# A nanobody against a DUF3717 protein

The starting design was a 122-residue nanobody that sat against a mostly helical face of a DUF3717 domain-containing protein from Burkholderiales. All structures here were modelled, so every effect on binding is a prediction, not a measurement.

Target: MDITLPELEQAINYWRSLRPSSGEERALSPEVNALATVYALMIFNKARSLPLSDLDQNARQLLEQWRTGTK

Starting design: QWQLVESGGGLVQAGGSLRLSCTASGFTDSPYARGWYRQTAGNEREWVAFIITTGSTGYADSVKGRFTISRDNAKNTVYLQMNSLKPEDTAVYYCATYKLGGPLPYDGLDYWGQGTPVTVSS

Predicted complex (target, then binder):
Amino acid sequence: MDITLPELEQAINYWRSLRPSSGEERALSPEVNALATVYALMIFNKARSLPLSDLDQNARQLLEQWRTGTK
Amino acid sequence: QWQLVESGGGLVQAGGSLRLSCTASGFTDSPYARGWYRQTAGNEREWVAFIITTGSTGYADSVKGRFTISRDNAKNTVYLQMNSLKPEDTAVYYCATYKLGGPLPYDGLDYWGQGTPVTVSS
Repeated sequence: MDITLPELEQAINYWRSLRPSSGEERALSPEVNALATVYALMIFNKARSLPLSDLDQNARQLLEQWRTGTK
Repeated sequence: QWQLVESGGGLVQAGGSLRLSCTASGFTDSPYARGWYRQTAGNEREWVAFIITTGSTGYADSVKGRFTISRDNAKNTVYLQMNSLKPEDTAVYYCATYKLGGPLPYDGLDYWGQGTPVTVSS
């Protein structure tokens, strides 16, 4: 199962709304930080999708929670 | 809107070192992902490294162990320390930034600098 760039964007937006950055806007919540790292990798490699199996367990769990929470 | 200024390029002997800087003007407190690309004549830009606001990094295989990306958020500056330089590292180096401070996709814009040339002589 893959995560696409648009899906990752939606998941980051979801977690941003649930875990707003504390203090300055430069701070990212741990959830948003984990997904933003994957996003940066995809953007800089020009990847449109990644297999979920390529992600660490934390990032994979956050994406699964997003998919469950948006149903 | 961010504006990016790269500096620190130049001519260096193989085995030498350079430190590139990428300073954003129009600074905000927004989280970001910032990366370095490089380009030789007639080729597409090649990704080199990235860093995000919280310090997470990534490197292309061709530069791992030789290049280190870092940041100074107070100066809104990202650095690329390039050690053990090889002639194949010769390129124009570009900095790019993606804002992460609002809903994604943030705006679809690429924020690119003008580039700083690096020449590594044998």

Numbering is sequential along each chain, with no antibody scheme. The binder's Y37, W47, F50 and Y98 formed an aromatic cluster around the target's A40, L41, I43 and F44. CDR2 also reached the target's L28, N33 and T37, CDR1 rested on its L28, and CDR3 extended to its E9, R16 and Y39.

## The aromatic core and its borders

The first mutant was F50W/T53D, both in CDR2. F50 had rested against the target's A40, L41 and F44, while T53 had no lasting contact. It ranked worse than the start and could not be placed reliably on the target. The larger ring may have crowded the patch, though the new charge could also have mattered.

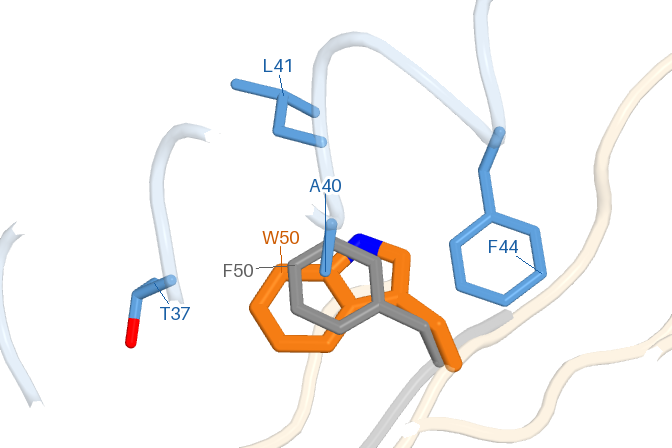
F50W beside target T37, A40, L41 and F44, with the old side chain gray, the new one orange and the target's residues blue. These views use one predicted model apiece and draw its polar contacts as dashes; the text goes by what most predictions agree on, which may be fewer bonds.

I52Y/L104F changed a CDR2 residue lying on the target's T37 and a CDR3 residue lying on its E9 and Y39. Computed binding went down. No clear binding arrangement emerged, perhaps because one or both sites lacked room for a ring.

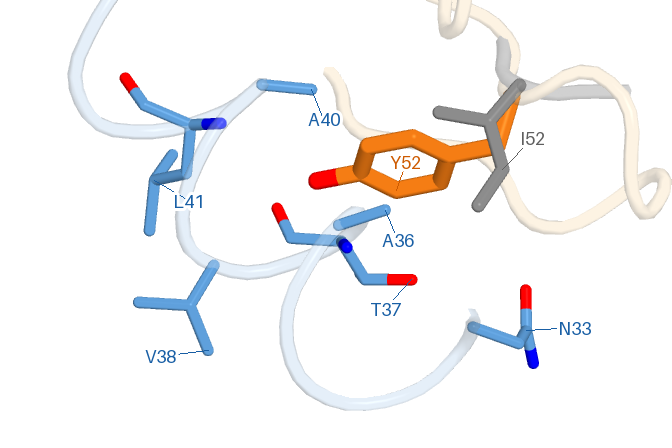
I52Y, laid onto the earlier design's pose, near target N33, A36, T37 and A40.

In T28I/Y98F, the CDR1 threonine had only grazed the target's R26, and the CDR3 tyrosine had leaned on its I43 and F44. The mutant ranked better and became the working design. I28 had no steady partner, but F98 added the target's Y39 and A40, while the binder's W47 gained target L41 and its L100 gained target A36. Broader nonpolar packing may explain the gain, although neither replacement was tested alone.

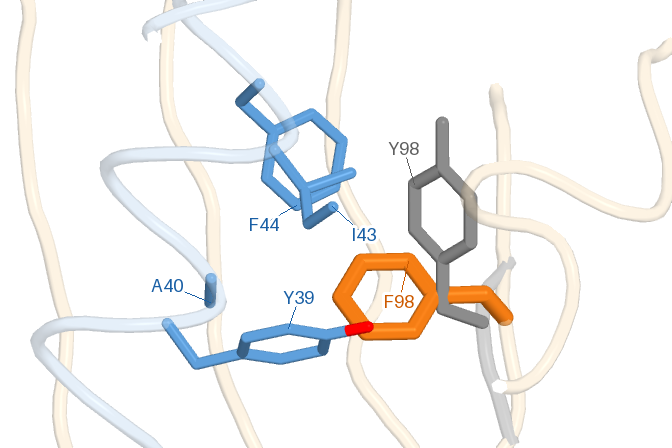
Y98F among target Y39, A40, I43 and F44.

F50H/P105R altered the ring that now covered the target's T37, A40, L41 and F44, along with a CDR3 proline that brushed its E9. The pair was predicted to be very harmful, and its placement was uncertain. Histidine is smaller and more polar than phenylalanine, and probably suited this greasy patch poorly.

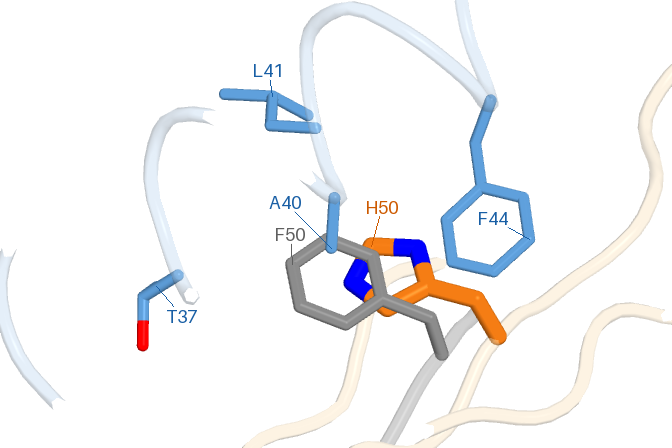
F50H facing target T37, A40, L41 and F44.

## CDR2 along the target helix

T54S/G108A removed a methyl group from T54, which touched the target's L28 and N33 and hydrogen-bonded to the latter, and added one at a CDR3 position without steady contacts. It ranked worse than the working design. S54 kept the hydrogen bond and the L28 contact but no longer nestled against N33. The binder's P31, S56 and L109 also lost their respective contacts with target R26, T37 and F44, suggesting a wider loosening.

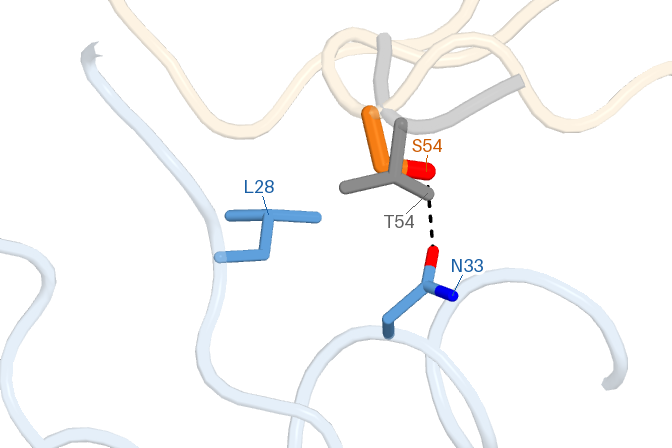
T54S next to target L28 and N33.

Next came I52L/P105H, at the isoleucine on the target's T37 and the proline skimming its E9. Computed binding fell, and the binder's position was left unclear. Leucine is about as large and hydrophobic as isoleucine, so any cost at 52 would probably have come from its different branching.

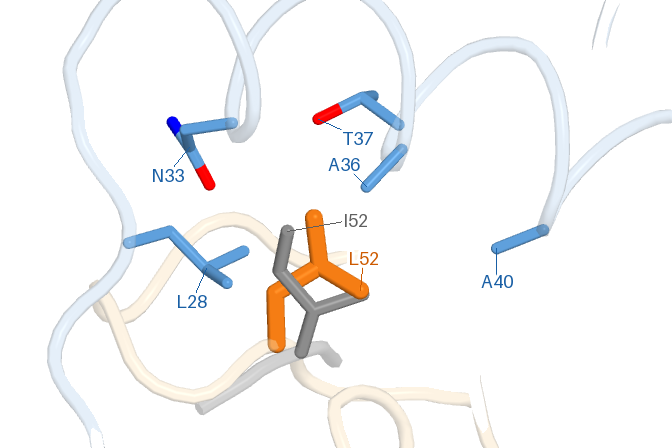
I52L with target L28, N33, A36, T37 and A40.

I52N/L104H put polar groups at two nonpolar positions. I52 had met the target's T37, while L104 lay against its E9, I12 and Y39 and made a backbone hydrogen bond to its N13. This mutant ranked far worse, with no dependable placement. Burying polar groups without partners is costly, which could have applied at either site.

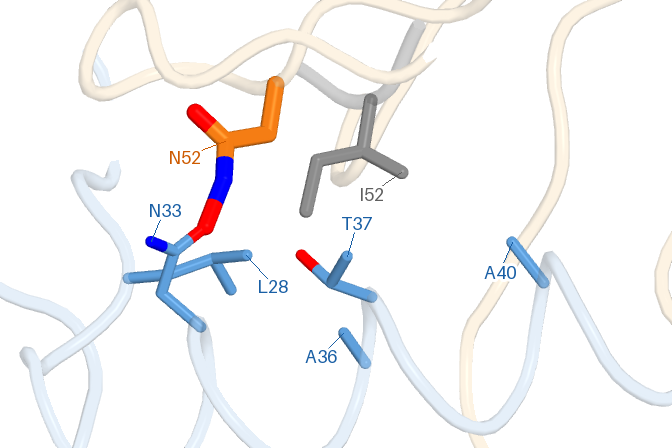
I52N near target N33, A36, T37 and A40.

In S56Y/F98Y, the CDR2 serine had hydrogen-bonded to the target's N33 and touched its T37, and the phenylalanine had covered its Y39, A40, I43 and F44. Computed binding dropped sharply, and the modelled complex was unreliable. The starting design had accommodated Y98, so the bulky ring at 56 was the likelier cause.

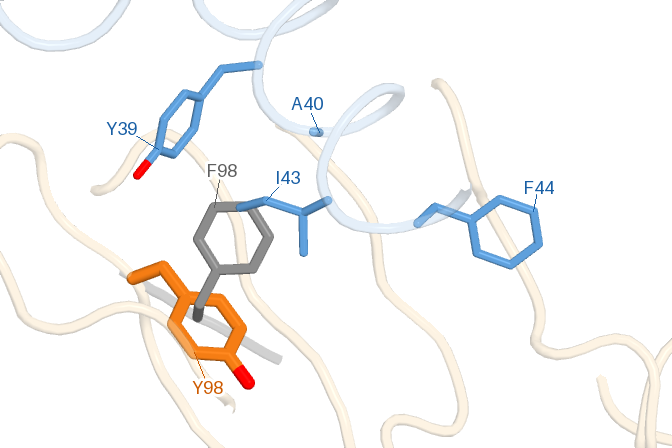
F98Y beside target Y39, A40, I43 and F44.

## CDR1 and the central rings

D29I/P31G changed two CDR1 residues. D29 had formed a backbone hydrogen bond with the target's R26, and P31 had rested on its R26 and L28. The combination was predicted to be strongly harmful and gave no settled pose. Glycine may have loosened a loop that proline had stiffened, and isoleucine removed a negative charge near an arginine.

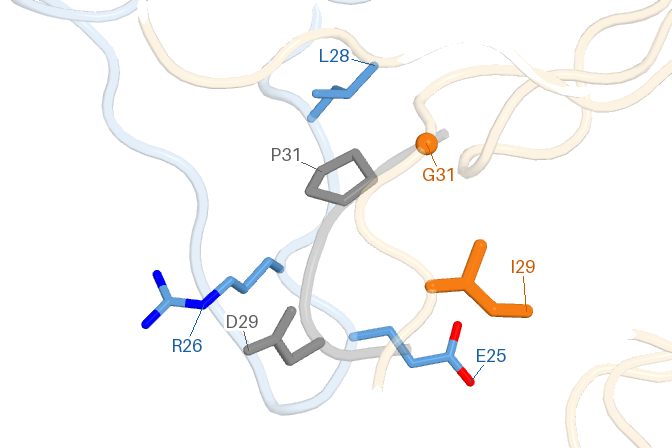
P31G and D29I, laid onto the earlier design's pose, with target E25, R26 and L28.

D29W/F50L replaced the same partner of the target's R26, together with the ring over its T37, A40, L41 and F44. It ranked far worse. The new contacts were too uncertain to read, but leucine may have been unable to cover the surface that a flat ring had, and tryptophan may have disturbed CDR1.

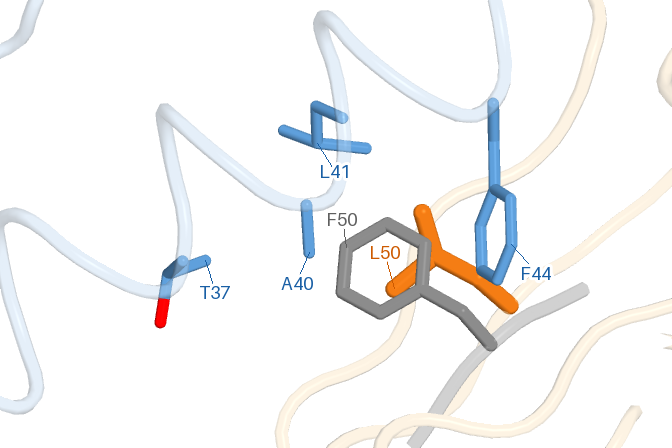
F50L opposite target T37, A40, L41 and F44.

F98P/P103Q exchanged the ring on the target's Y39, A40, I43 and F44 and a CDR3 proline in light contact with its N13. A steep fall in computed binding followed, without a well-defined complex. Proline at 98 removed both an aromatic surface and a backbone NH, and could have distorted the base of CDR3.

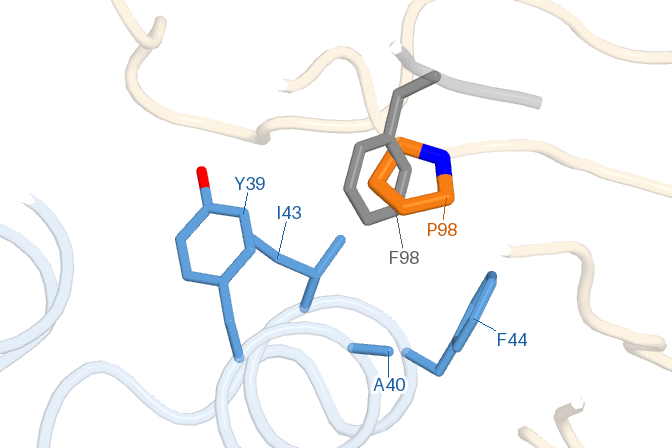
F98P near target Y39, A40, I43 and F44.

## The CDR2 and CDR3 flanks

T53D/P103I involved two peripheral residues: T53 had no regular partner, and P103 just reached the target's N13. The mutant ranked worse. Neither new side chain held a contact, while the binder's P31 lost target R26 and its L100 lost a backbone hydrogen bond to target R16. The effect was probably indirect, through loop shape.

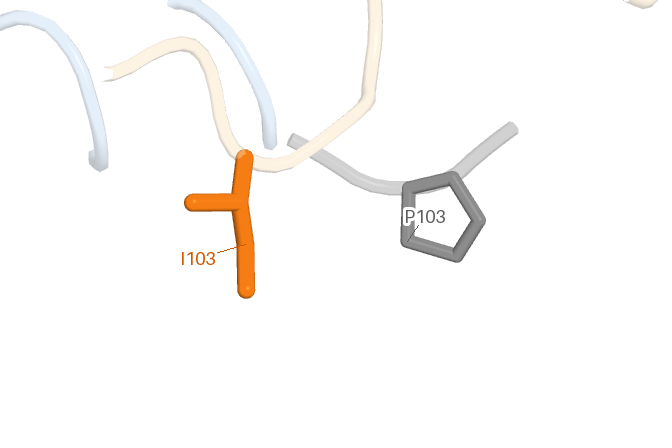
P103I, with the old binder laid onto the new pose and no target residue close enough to draw.

In I52T/L109F, the isoleucine had sat on the target's T37 and the CDR3 leucine on its I43 and F44. These replacements were predicted to be harmful, and left the docking ambiguous. Threonine kept the branching of isoleucine but may have offered too little nonpolar surface, or F109 may have crowded the core.

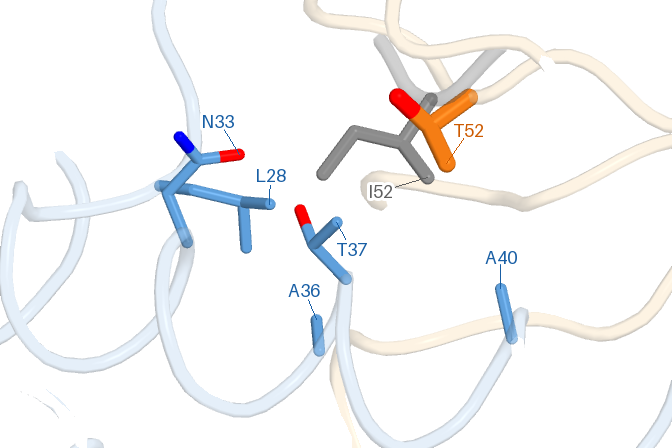
I52T alongside target N33, A36, T37 and A40.

I52L/T54S combined two replacements seen earlier, at the residues contacting the target's T37, L28 and N33. Computed binding went down, and no trustworthy pose was found. S54 had allowed one before, whereas neither L52 mutant did, which hinted that side-chain shape mattered at 52.

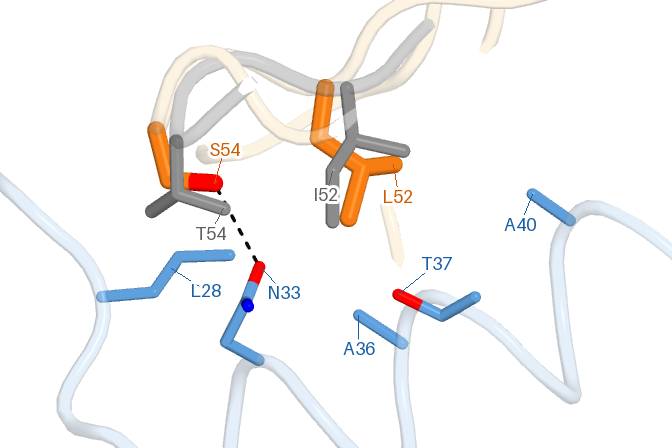
I52L and T54S with target L28, N33, A36, T37 and A40.

## Along CDR3

G102L/P103G altered a glycine whose backbone hydrogen-bonded to the target's R16 and the proline at the edge of its N13. It ranked worse. L102 only skimmed those two target residues, and G103 grazed N13. The binder's A33 and Y106 gained target F44 and I43, respectively, but P31 lost target R26, F98 lost target Y39, and L100 lost its bond to target R16. The glycine and proline may have shaped the turn that presented backbone groups to that arginine.

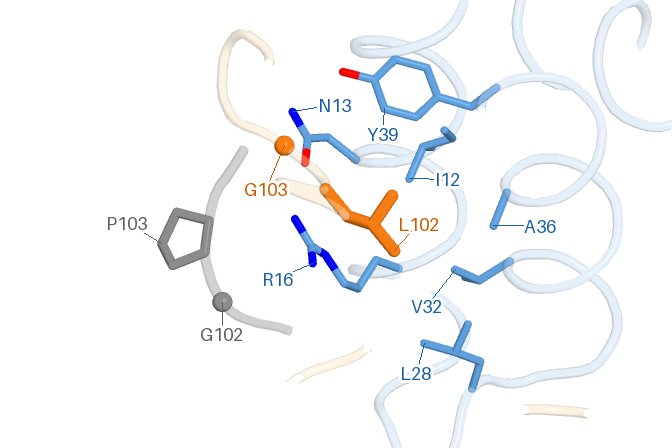
G102L and P103G, with the old binder laid onto the new pose, near target I12, N13, R16 and Y39.

D29R/L104G changed the aspartate bonded through its backbone to the target's R26 and the leucine contacting its E9, I12, N13 and Y39. The predicted harm was large, and the binder had no definite position. Likely contributors were the missing leucine side chain and repulsion between the new arginine and target R26.

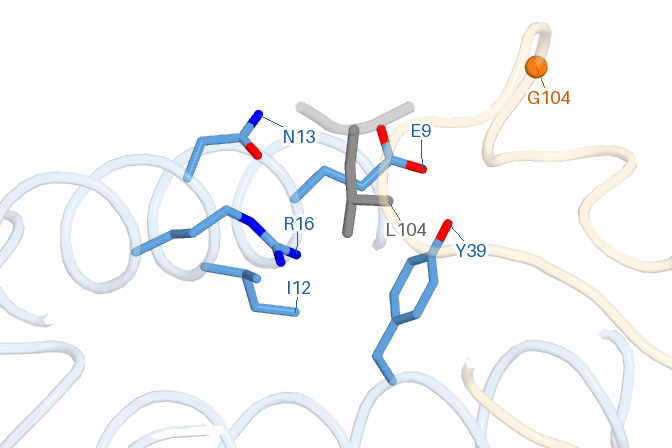
L104G, laid onto the earlier design's pose, with target E9, I12, N13, R16 and Y39.

In L100Y/P105R, the leucine had touched the target's A36 and Y39 and made a backbone hydrogen bond to its R16, while the proline lightly met its E9. Computed binding declined. With the pose in doubt, contacts could not explain the result, though both new side chains were bulkier.

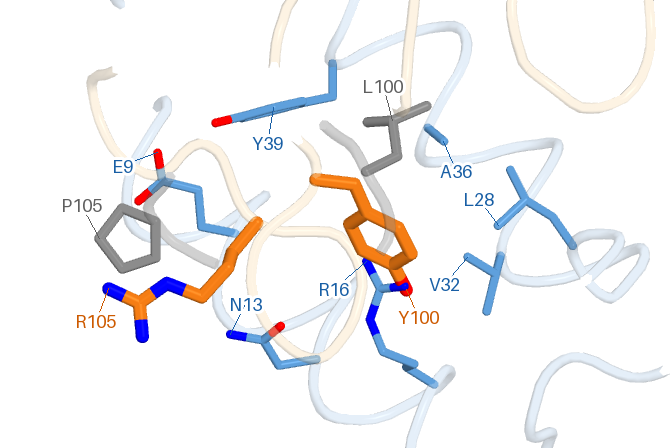
L100Y and P105R, laid onto the earlier design's pose, near target E9, R16, A36 and Y39.

F98Y/D110L added a hydroxyl to the ring on the target's Y39, A40, I43 and F44, and replaced an aspartate that had no lasting contact. The mutant ranked far better and became the working design. Y98 hydrogen-bonded to target Y39 and lay against Y39 and I43, while L110 brushed target I43 and F44. The binder's L100 lost target A36, and its L109 lost target I43 and F44. The new hydrogen bond and the removal of a charge beside the hydrophobic patch may both have helped, but their shares could not be separated.

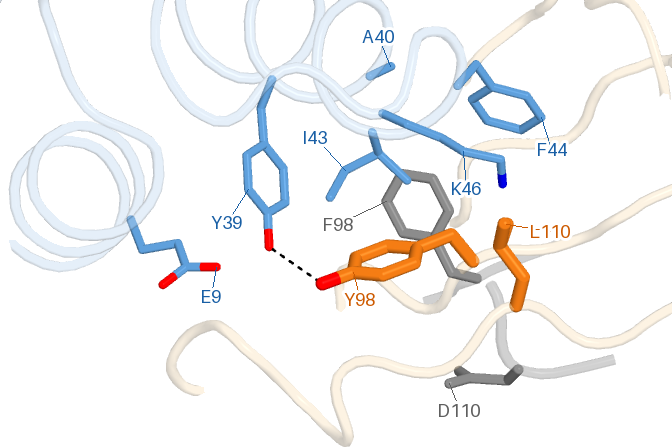
F98Y and D110L among target Y39, A40, I43 and F44.

## The interface as a whole

That mutant was the best design overall and ranked far better than the start, with a moderately confident predicted interface. Because position 98 had returned to tyrosine, its net replacements were T28I/D110L.

Final design: QWQLVESGGGLVQAGGSLRLSCTASGFIDSPYARGWYRQTAGNEREWVAFIITTGSTGYADSVKGRFTISRDNAKNTVYLQMNSLKPEDTAVYYCATYKLGGPLPYDGLLYWGQGTPVTVSS

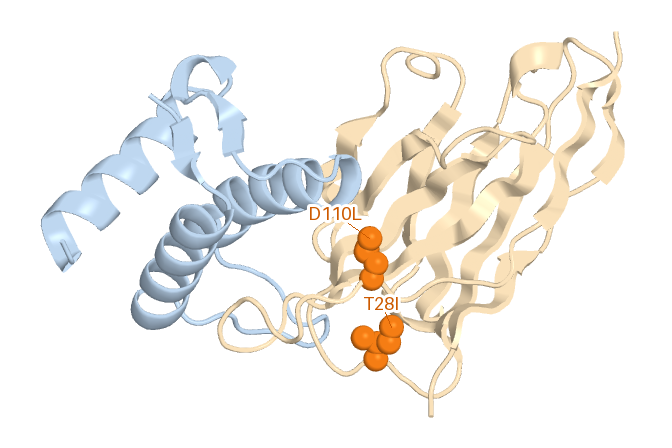
The final complex, with the target pale blue, the binder pale orange and the side chains that differ from the start as orange spheres.

The predictions favored an aromatic cover for the target's A40, L41, I43 and F44, supplied by the binder's Y37, W47, F50 and a ring at 98. The best combination paired tyrosine at 98, bonded to target Y39, with leucine at 110. Around this core, they favored branched, nonpolar I52 on target T37, small hydroxyl-bearing T54 and S56 at target N33, and rigid P31 on target L28. In CDR3 they favored leucines at 100 and 104 against target Y39, with G102 and P103 retained in a loop whose backbone bonded to target R16 and N13.

Every mutant carried two replacements, so the warnings about single positions are inferences. The predictions argued against resizing F50, swapping I52 even for leucine, making either polar, replacing L104, putting bulk at 56 or proline at 98, and disturbing D29 or the glycine and prolines near the target.